Biochemist: The target is Group-specific protein from Paenibacillus: MFHPTIFDNLKVALENIIYDLDNLDSQVLVTGREDILNMADMSRSISIMFEPVPAEGISAEVCLQASLKDLAAELLETPGEEPGCHLTLRFYIQICEEKQTCSAIEKLLYDIWNLHLPPVQILSHHFGDAPGIVNNKIEIAFPQQINENNMSDLPDMVEHMLITIKKLAPFSKA

The starting minibinder is: MSKKEILEKLLKNRDKIEKFVAEFKDKGVSREKIASGIIAFYMVIEVGSEYMSDEELEEEALRWFIRVVSQ

Folding the sequences together gives this model.
């Protein structure tokens, strides 16, 4: 019986790339990992959170998700269908609460990632926080799914994430 | 748990799964829905193996197979 492999192979590749940056090169520190089966919709996801060494006040996240629909399509091997995984990248940074800061970040992300759609920036703070500084959760969701044909692109993707962290660092208020 | 070990548990439960598949096909349930159920079985085995005995795990996986196909 054939079984799904796309998610598992991409997960292992991401783990190897990022954990090697931690274990062998000491360029990053892995700060979190979530490997989840969402029982509500039977989707699978892996998230790896990391930050640069030395610290820059910025955390990064790679999130890979497989839907039940795509996993089933892989099992069926239907001709013409190309099942895959959704890839989302996130960056967590404290910034000045200014319109110009978010606009500058948006332009920087367009330049690094050649994006056609604006990245999502979610600004938040806790009740009682000092005014003028906010948490910015930056999301880059790739509309095109990835599969094992994209395996060789993953090291460059992670390198671009490290570049993004360096270019975001001047905005950090941490 | 390895993919091989998960496939071994699928094979162990093959007769039960095939019986349910035949019943669902007779009721007109789509290939896509049945495939979704098989994936649910696989995923429950993979994730649940750290929390349940093998017998509990296989029973739970069969329940999720049926639930997904029946929805």
């Amino acid at each position: 019986m054939f079984h799904p492999t796309i998610f598992d192979n991409l997960k292992v590749a991401l783990e190897n790339i990022i954990y090697d940056l931690d274990n062998l090169d000491s360029q990053v520190l892995v700060t979190g990992r979530e490997d989840i089966l969402n029982m509500a919709d039977m989707s699978r996801s892996i998230s790896i959170m990391f930050e640069p060494v030395p610290a820059e006040g910025i955390s990064a996240e790679v999130c890979l998700q497989a839907s039940l629909k795509d996993l089933a399509a892989e099992l069926l091997e239907t001709p013409g269908e190309e099942p895959g995984c959704h890839l989302t990248l996130r960056f967590y940074i404290q910034i000045c609460e200014e319109k110009q800061t978010c606009s500058a970040i948006e332009k920087l992300l367009y330049d690094i990632w050649n994006l056609h759609l604006p990245p999502v920036q979610i600004l938040s703070h806790h009740f009682g926080d000092a005014p003028g500084i906010v948490n910015n959760k930056i999301e880059i969701a790739f509309p095109q799914q990835i599969n094992e044909n994209n395996m060789s692109d993953l090291p460059d993707m992670v390198e671009h994430m490290l570049i993004t962290i360096k270019k975001l660092a001047p905005f950090s208020k941490a | 748990m390895s993919k091989k070990e998960i496939l071994e548990k699928l094979l162990k439960n093959r007769d039960k799964i095939e019986k349910f598949v035949a019943e669902f096909k007779d009721k007109g349930v789509s290939r896509e829905k049945i495939a979704s159920g098989i994936i649910a079985f696989y995923m429950v085995i993979e994730v649940g193996s750290e929390y349940m005995s093998d017998e509990e795990l296989e029973e739970e996986a069969l329940r999720w197979f049926i639930r997904v196909v029946s929805q």

Every structure and outcome here is predicted; nothing is measured.

Does S36D with Y42W make a better or a worse binder?

Structural biologist: A far worse one, by prediction. In the starting binder, Ser36 rests against target Leu68 and Tyr42 against target His3. The mutant cannot be placed reliably. Charge beside the leucine or the bulkier ring might be responsible. The starting design remains the incumbent.

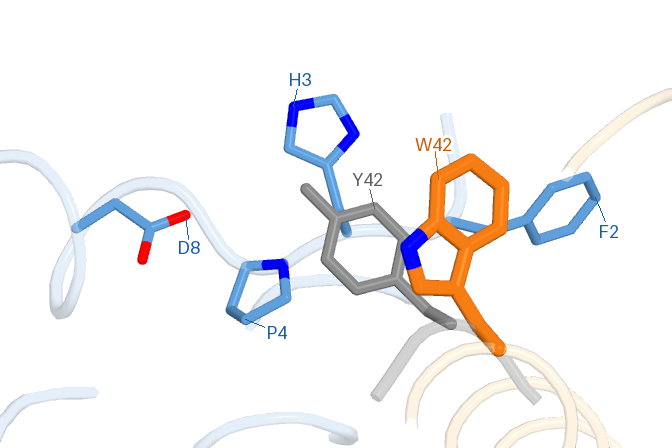
Y42W is shown with target Phe2, His3, Pro4 and Asp8, with the old side chain gray, the new orange and the target residues blue. Here and below, any dashes link polar atoms that lie close in one sampled model; the text goes by what most predictions agree on, which may be fewer bonds.

Biochemist: Do R31I and A35S leave affinity intact?

Structural biologist: No, predicted affinity drops sharply, so neither is kept. Binder Ala35 nestles against target Ala72 and Leu76, while binder Arg31 grazes that leucine. No dependable binding mode emerges afterward. A hydroxyl may suit this nonpolar patch poorly, but losing the arginine could also matter.

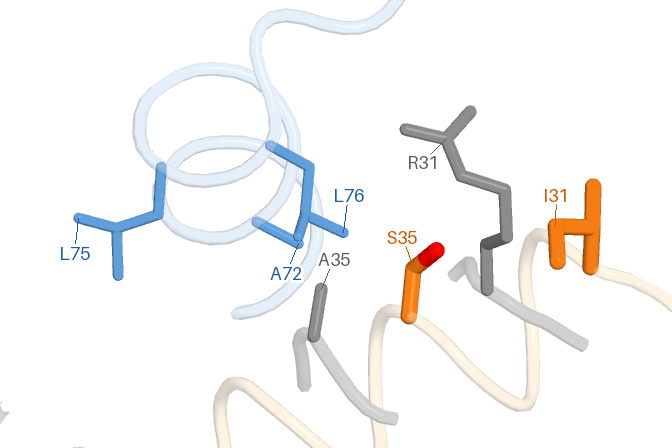
A35S and R31I appear with target Ala72, Leu75 and Leu76.

Biochemist: Should S36E and I39V go into affinity maturation?

Structural biologist: Yes, they boost predicted binding and join the incumbent. Binder Glu36 keeps serine's contact with target Leu68 and adds Lys69 and Ala72, perhaps through its longer reach and a charge that complements the lysine. Binder Val39, though smaller than isoleucine, retains target Pro4, Leu68, Leu71, Ala72 and Leu75. Binder Arg31 gains a hydrogen bond to the target's Leu76 backbone.

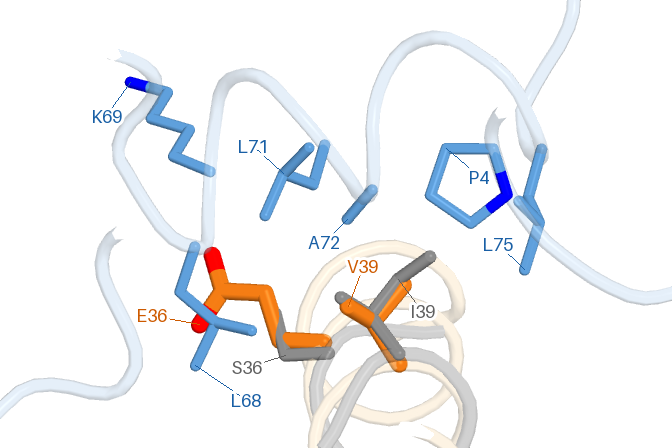
I39V and S36E appear with target Pro4, Leu68, Lys69, Leu71, Ala72 and Leu75.

Biochemist: Do W64H and V68I compromise recognition of the target?

Structural biologist: No, modelled recognition improves, and both carry forward. On the binder's third helix, His64 keeps tryptophan's contact with target Met39 but loses Met42, while Ile68 meets target Leu68 as valine does. Binder Arg67 now hydrogen-bonds to the backbone of target Met39 and Ala40. The smaller ring may let that loop come closer, though neither substitution is tested alone.

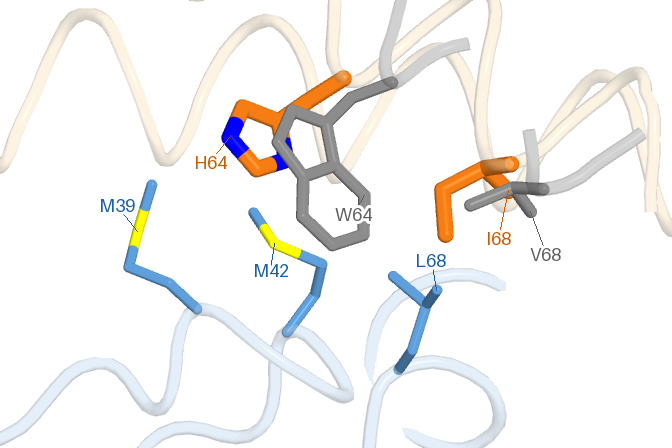
W64H and V68I appear with target Met39, Met42 and Leu68.

Biochemist: Would a mutant with L10Y and R67M outcompete the incumbent?

Structural biologist: Plausibly not; the predictions look evenly matched, and the incumbent stays. Binder Leu10 touches target His3, and tyrosine adds packing and a backbone hydrogen bond with target Phe2. Binder Lys3 also forms a salt bridge with target Asp8. But binder Met67 forfeits arginine's backbone bonds, so gains and losses may cancel.

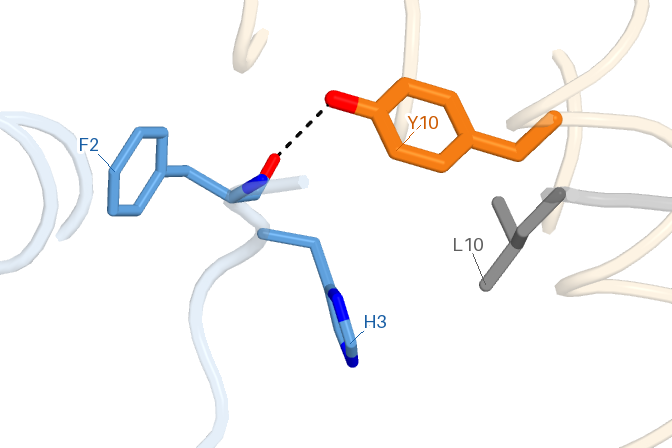
L10Y appears with target Phe2 and His3.

Biochemist: Are A40L and V47I likely to hurt the interaction?

Structural biologist: Yes, the predicted damage is severe, and both are dropped. On the binder's second helix, Ala40 lies against target Met42 and Val47 against target Leu37. With both enlarged, the binder finds no convincing placement, which suggests crowding at one site or both.

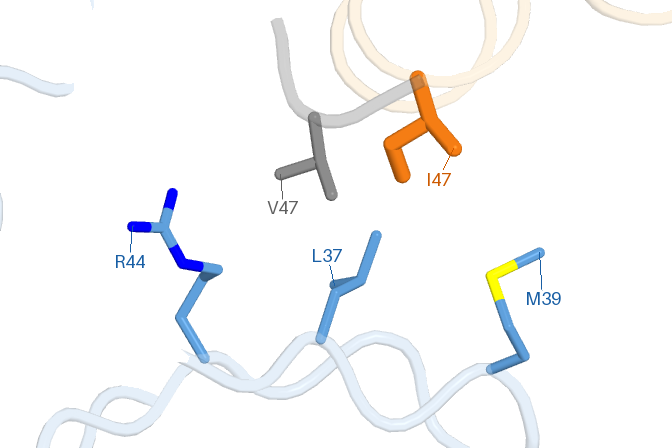
V47I appears with target Leu37, Met39 and Arg44.

Biochemist: Is the binder better or worse with L10R and E36D?

Structural biologist: It is computed to be worse, so the incumbent stands. Binder Arg10 loses leucine's contact with target His3. Binder Asp36 holds target Leu68 but no longer reaches Ala72. Both mutants with aspartate here fare poorly, hinting that length matters beyond charge, although each carries another substitution.

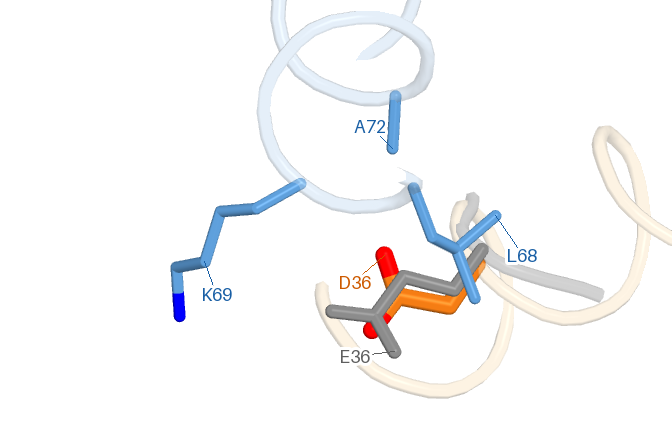
E36D appears with target Leu68, Lys69 and Ala72.

Biochemist: Does affinity stay intact with M43L and V69I?

Structural biologist: Predicted affinity actually increases, making this the incumbent. Binder Leu43 keeps methionine's contacts with Leu37 and Arg44 on the target's strands, but gives up Met42 and Leu71. Binder Val44 picks up target Met42, while binder position 69 has no lasting contact either way. The less flexible leucine may be easier to hold in place, but the contacts alone do not explain the gain.

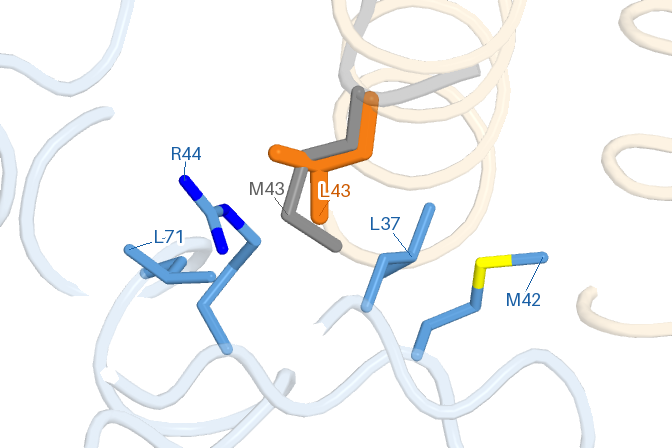
M43L appears with target Leu37, Met42, Arg44 and Leu71.

Biochemist: Do I38T and V47A belong in the maturation round?

Structural biologist: They are optional; modelled binding seems unaffected, and they are left out. Binder Thr38 settles against target Leu75, which isoleucine only brushes, whereas binder Ala47 loses most of valine's contact with target Leu37. A salt bridge between binder Glu46 and target Arg44 may help offset that loss.

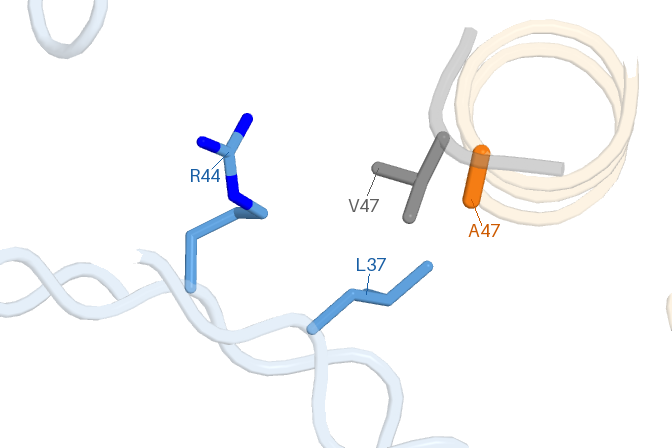
V47A appears with target Leu37 and Arg44.

Biochemist: Is recognition compromised by L62E and S70N?

Structural biologist: No, predicted recognition is about the same, and the incumbent is retained. Neither position on the binder's third helix engages the target consistently, before or after, which probably explains the tolerance.

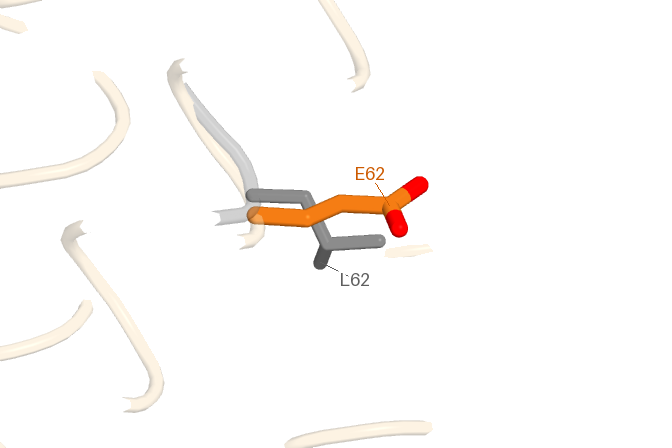
L62E appears with no target residue near enough to draw.

Biochemist: Would I38T with Y42L outcompete the incumbent?

Structural biologist: Probably not; they are modelled as an even match, so nothing changes hands. Binder Thr38 again meets target Leu75, and binder Leu42 takes over tyrosine's contact with target His3. That contact apparently does not require an aromatic ring.

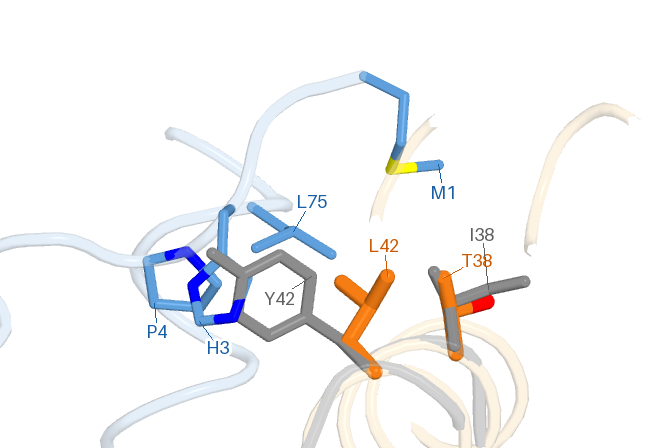
Y42L and I38T appear with target Met1, His3, Pro4 and Leu75.

Biochemist: Is R14E with I38T likely to harm the interaction?

Structural biologist: No, it is expected to stay much the same, and neither is adopted. Binder position 14 has no persistent target contact with either charge. Binder Thr38 touches target Leu75 once more, again without a net benefit.

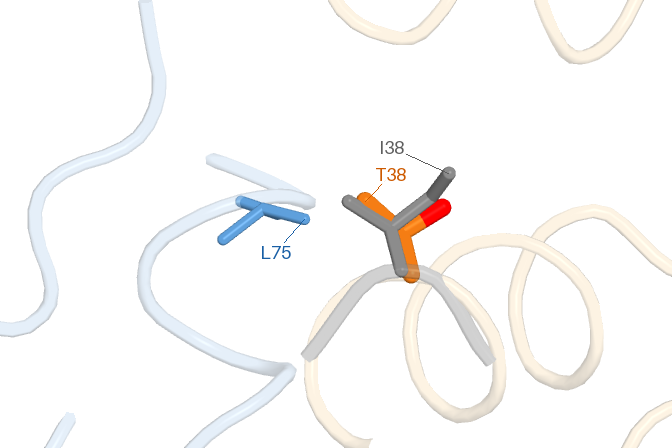
I38T appears with target Leu75.

Biochemist: Do F20L and G48L make the binder better or worse?

Structural biologist: Neither; predicted binding stays comparable, and the incumbent remains. Binder position 20 makes no stable target contact in either form. Binder Leu48 just skims target Met39, which glycine misses, seemingly too lightly to matter.

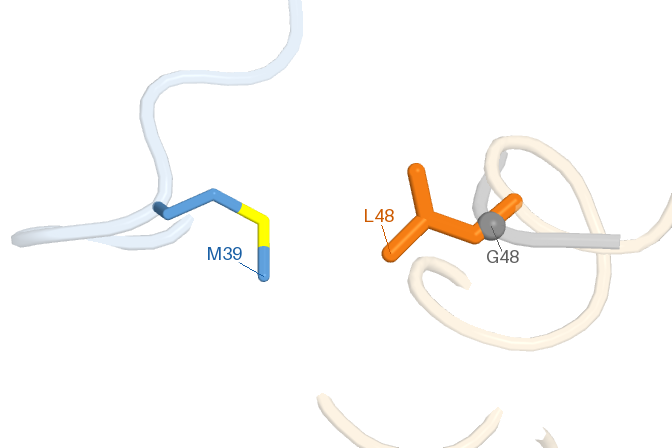
G48L appears with target Met39.

Biochemist: Do I6R and R31E preserve affinity?

Structural biologist: No, computed affinity drops, and both are rejected. Binder position 6 has no regular target partner before or after, and binder Glu31 grazes target Leu76 as arginine does. Binder Lys3 and Leu7 lose target His3. The charge reversal may also be unfavorable, since target Leu76 lies near a helix end, where exposed carbonyls tend to prefer positive neighbors.

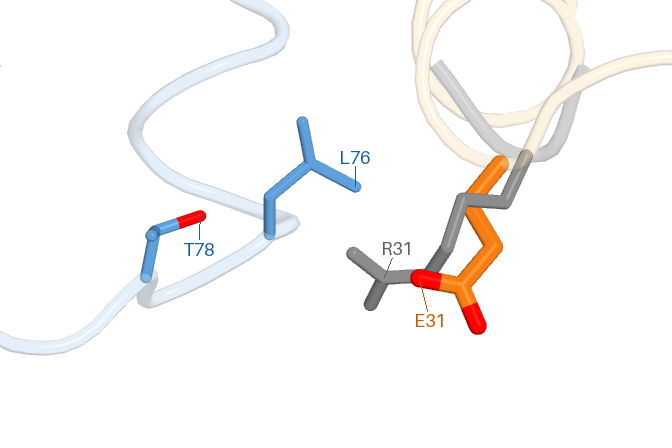
R31E appears with target Leu76 and Thr78.

Biochemist: Should R31E with R67W go forward for maturation?

Structural biologist: No, the pair greatly undermines predicted binding and is discarded. Binder Glu31 still only brushes target Leu76. Binder Trp67 loses arginine's hydrogen bonds to target Met39 and Ala40, leaving a glancing contact with the alanine. The bulky ring is presumably a poor replacement for a flexible hydrogen-bond donor.

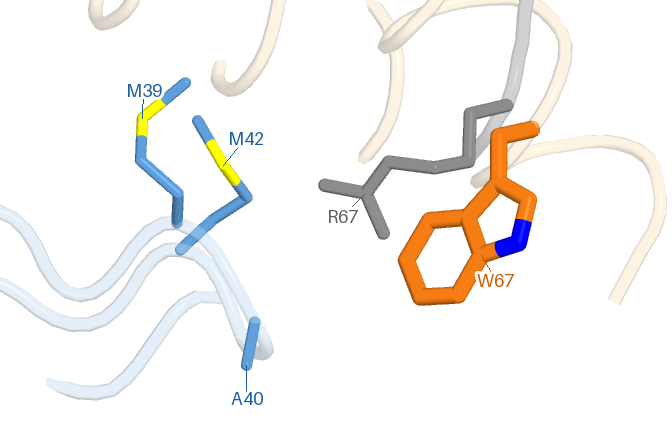
R67W appears with target Met39, Ala40 and Met42.

Biochemist: Do R31P and R67M compromise recognition?

Structural biologist: Yes, modelled recognition suffers, so the incumbent holds. Binder Pro31, like arginine, scarcely reaches target Leu76, and it cannot donate a hydrogen bond. Binder Met67 again loses the bonds to target Met39 and Ala40, now without the possible compensation from L10Y.

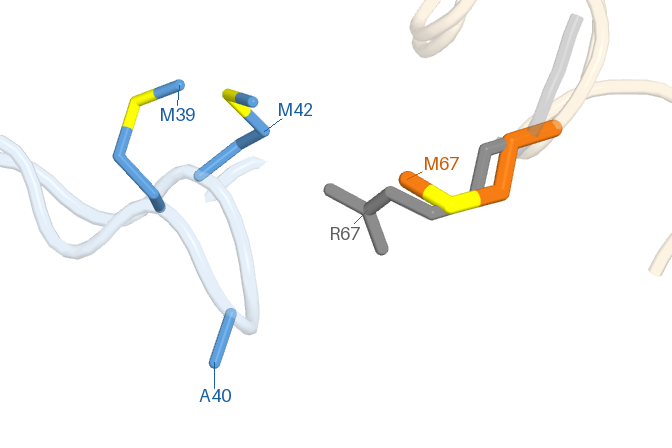
R67M appears with target Met39, Ala40 and Met42.

Biochemist: Which design is best overall?

Structural biologist: The one carrying S36E, I39V, M43L, W64H, V68I and V69I, which is predicted to bind far better than the start, with a confidently modelled interface: MSKKEILEKLLKNRDKIEKFVAEFKDKGVSREKIAEGIVAFYLVIEVGSEYMSDEELEEEALRHFIRIISQ

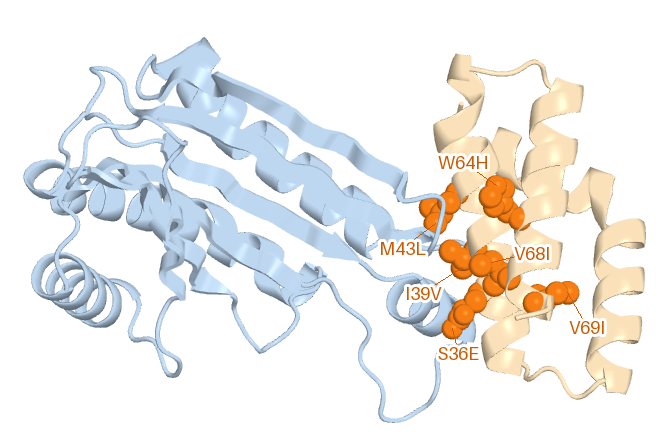
The whole final complex shows the target in pale blue and the binder in pale orange, with side chains that differ from the start as orange spheres.

Biochemist: What does this target want from a binder?

Structural biologist: The predictions favor compact nonpolar side chains along the binder's second helix. Its Ala35 and Val39 face the target helix spanning Leu68 to Leu76, supported by the binder's long Glu36 and, from the third helix, Ile68. Binder Ala40, Leu43, Val44 and Val47 cover target Leu37, Met42 and Arg44. Target His3 accepts tyrosine or leucine at binder position 42.

They also favor binder His64 beside target Met39, with binder Arg67 donating hydrogen bonds to that loop's backbone. Binder Arg31 seems worth keeping despite its light contact, since every mutant replacing it does worse.

Because the substitutions come in pairs, individual blame is uncertain. Still, the predictions argue against aspartate at binder position 36, serine at 35, tryptophan at 42 or 67, and enlarging 40 and 47 together.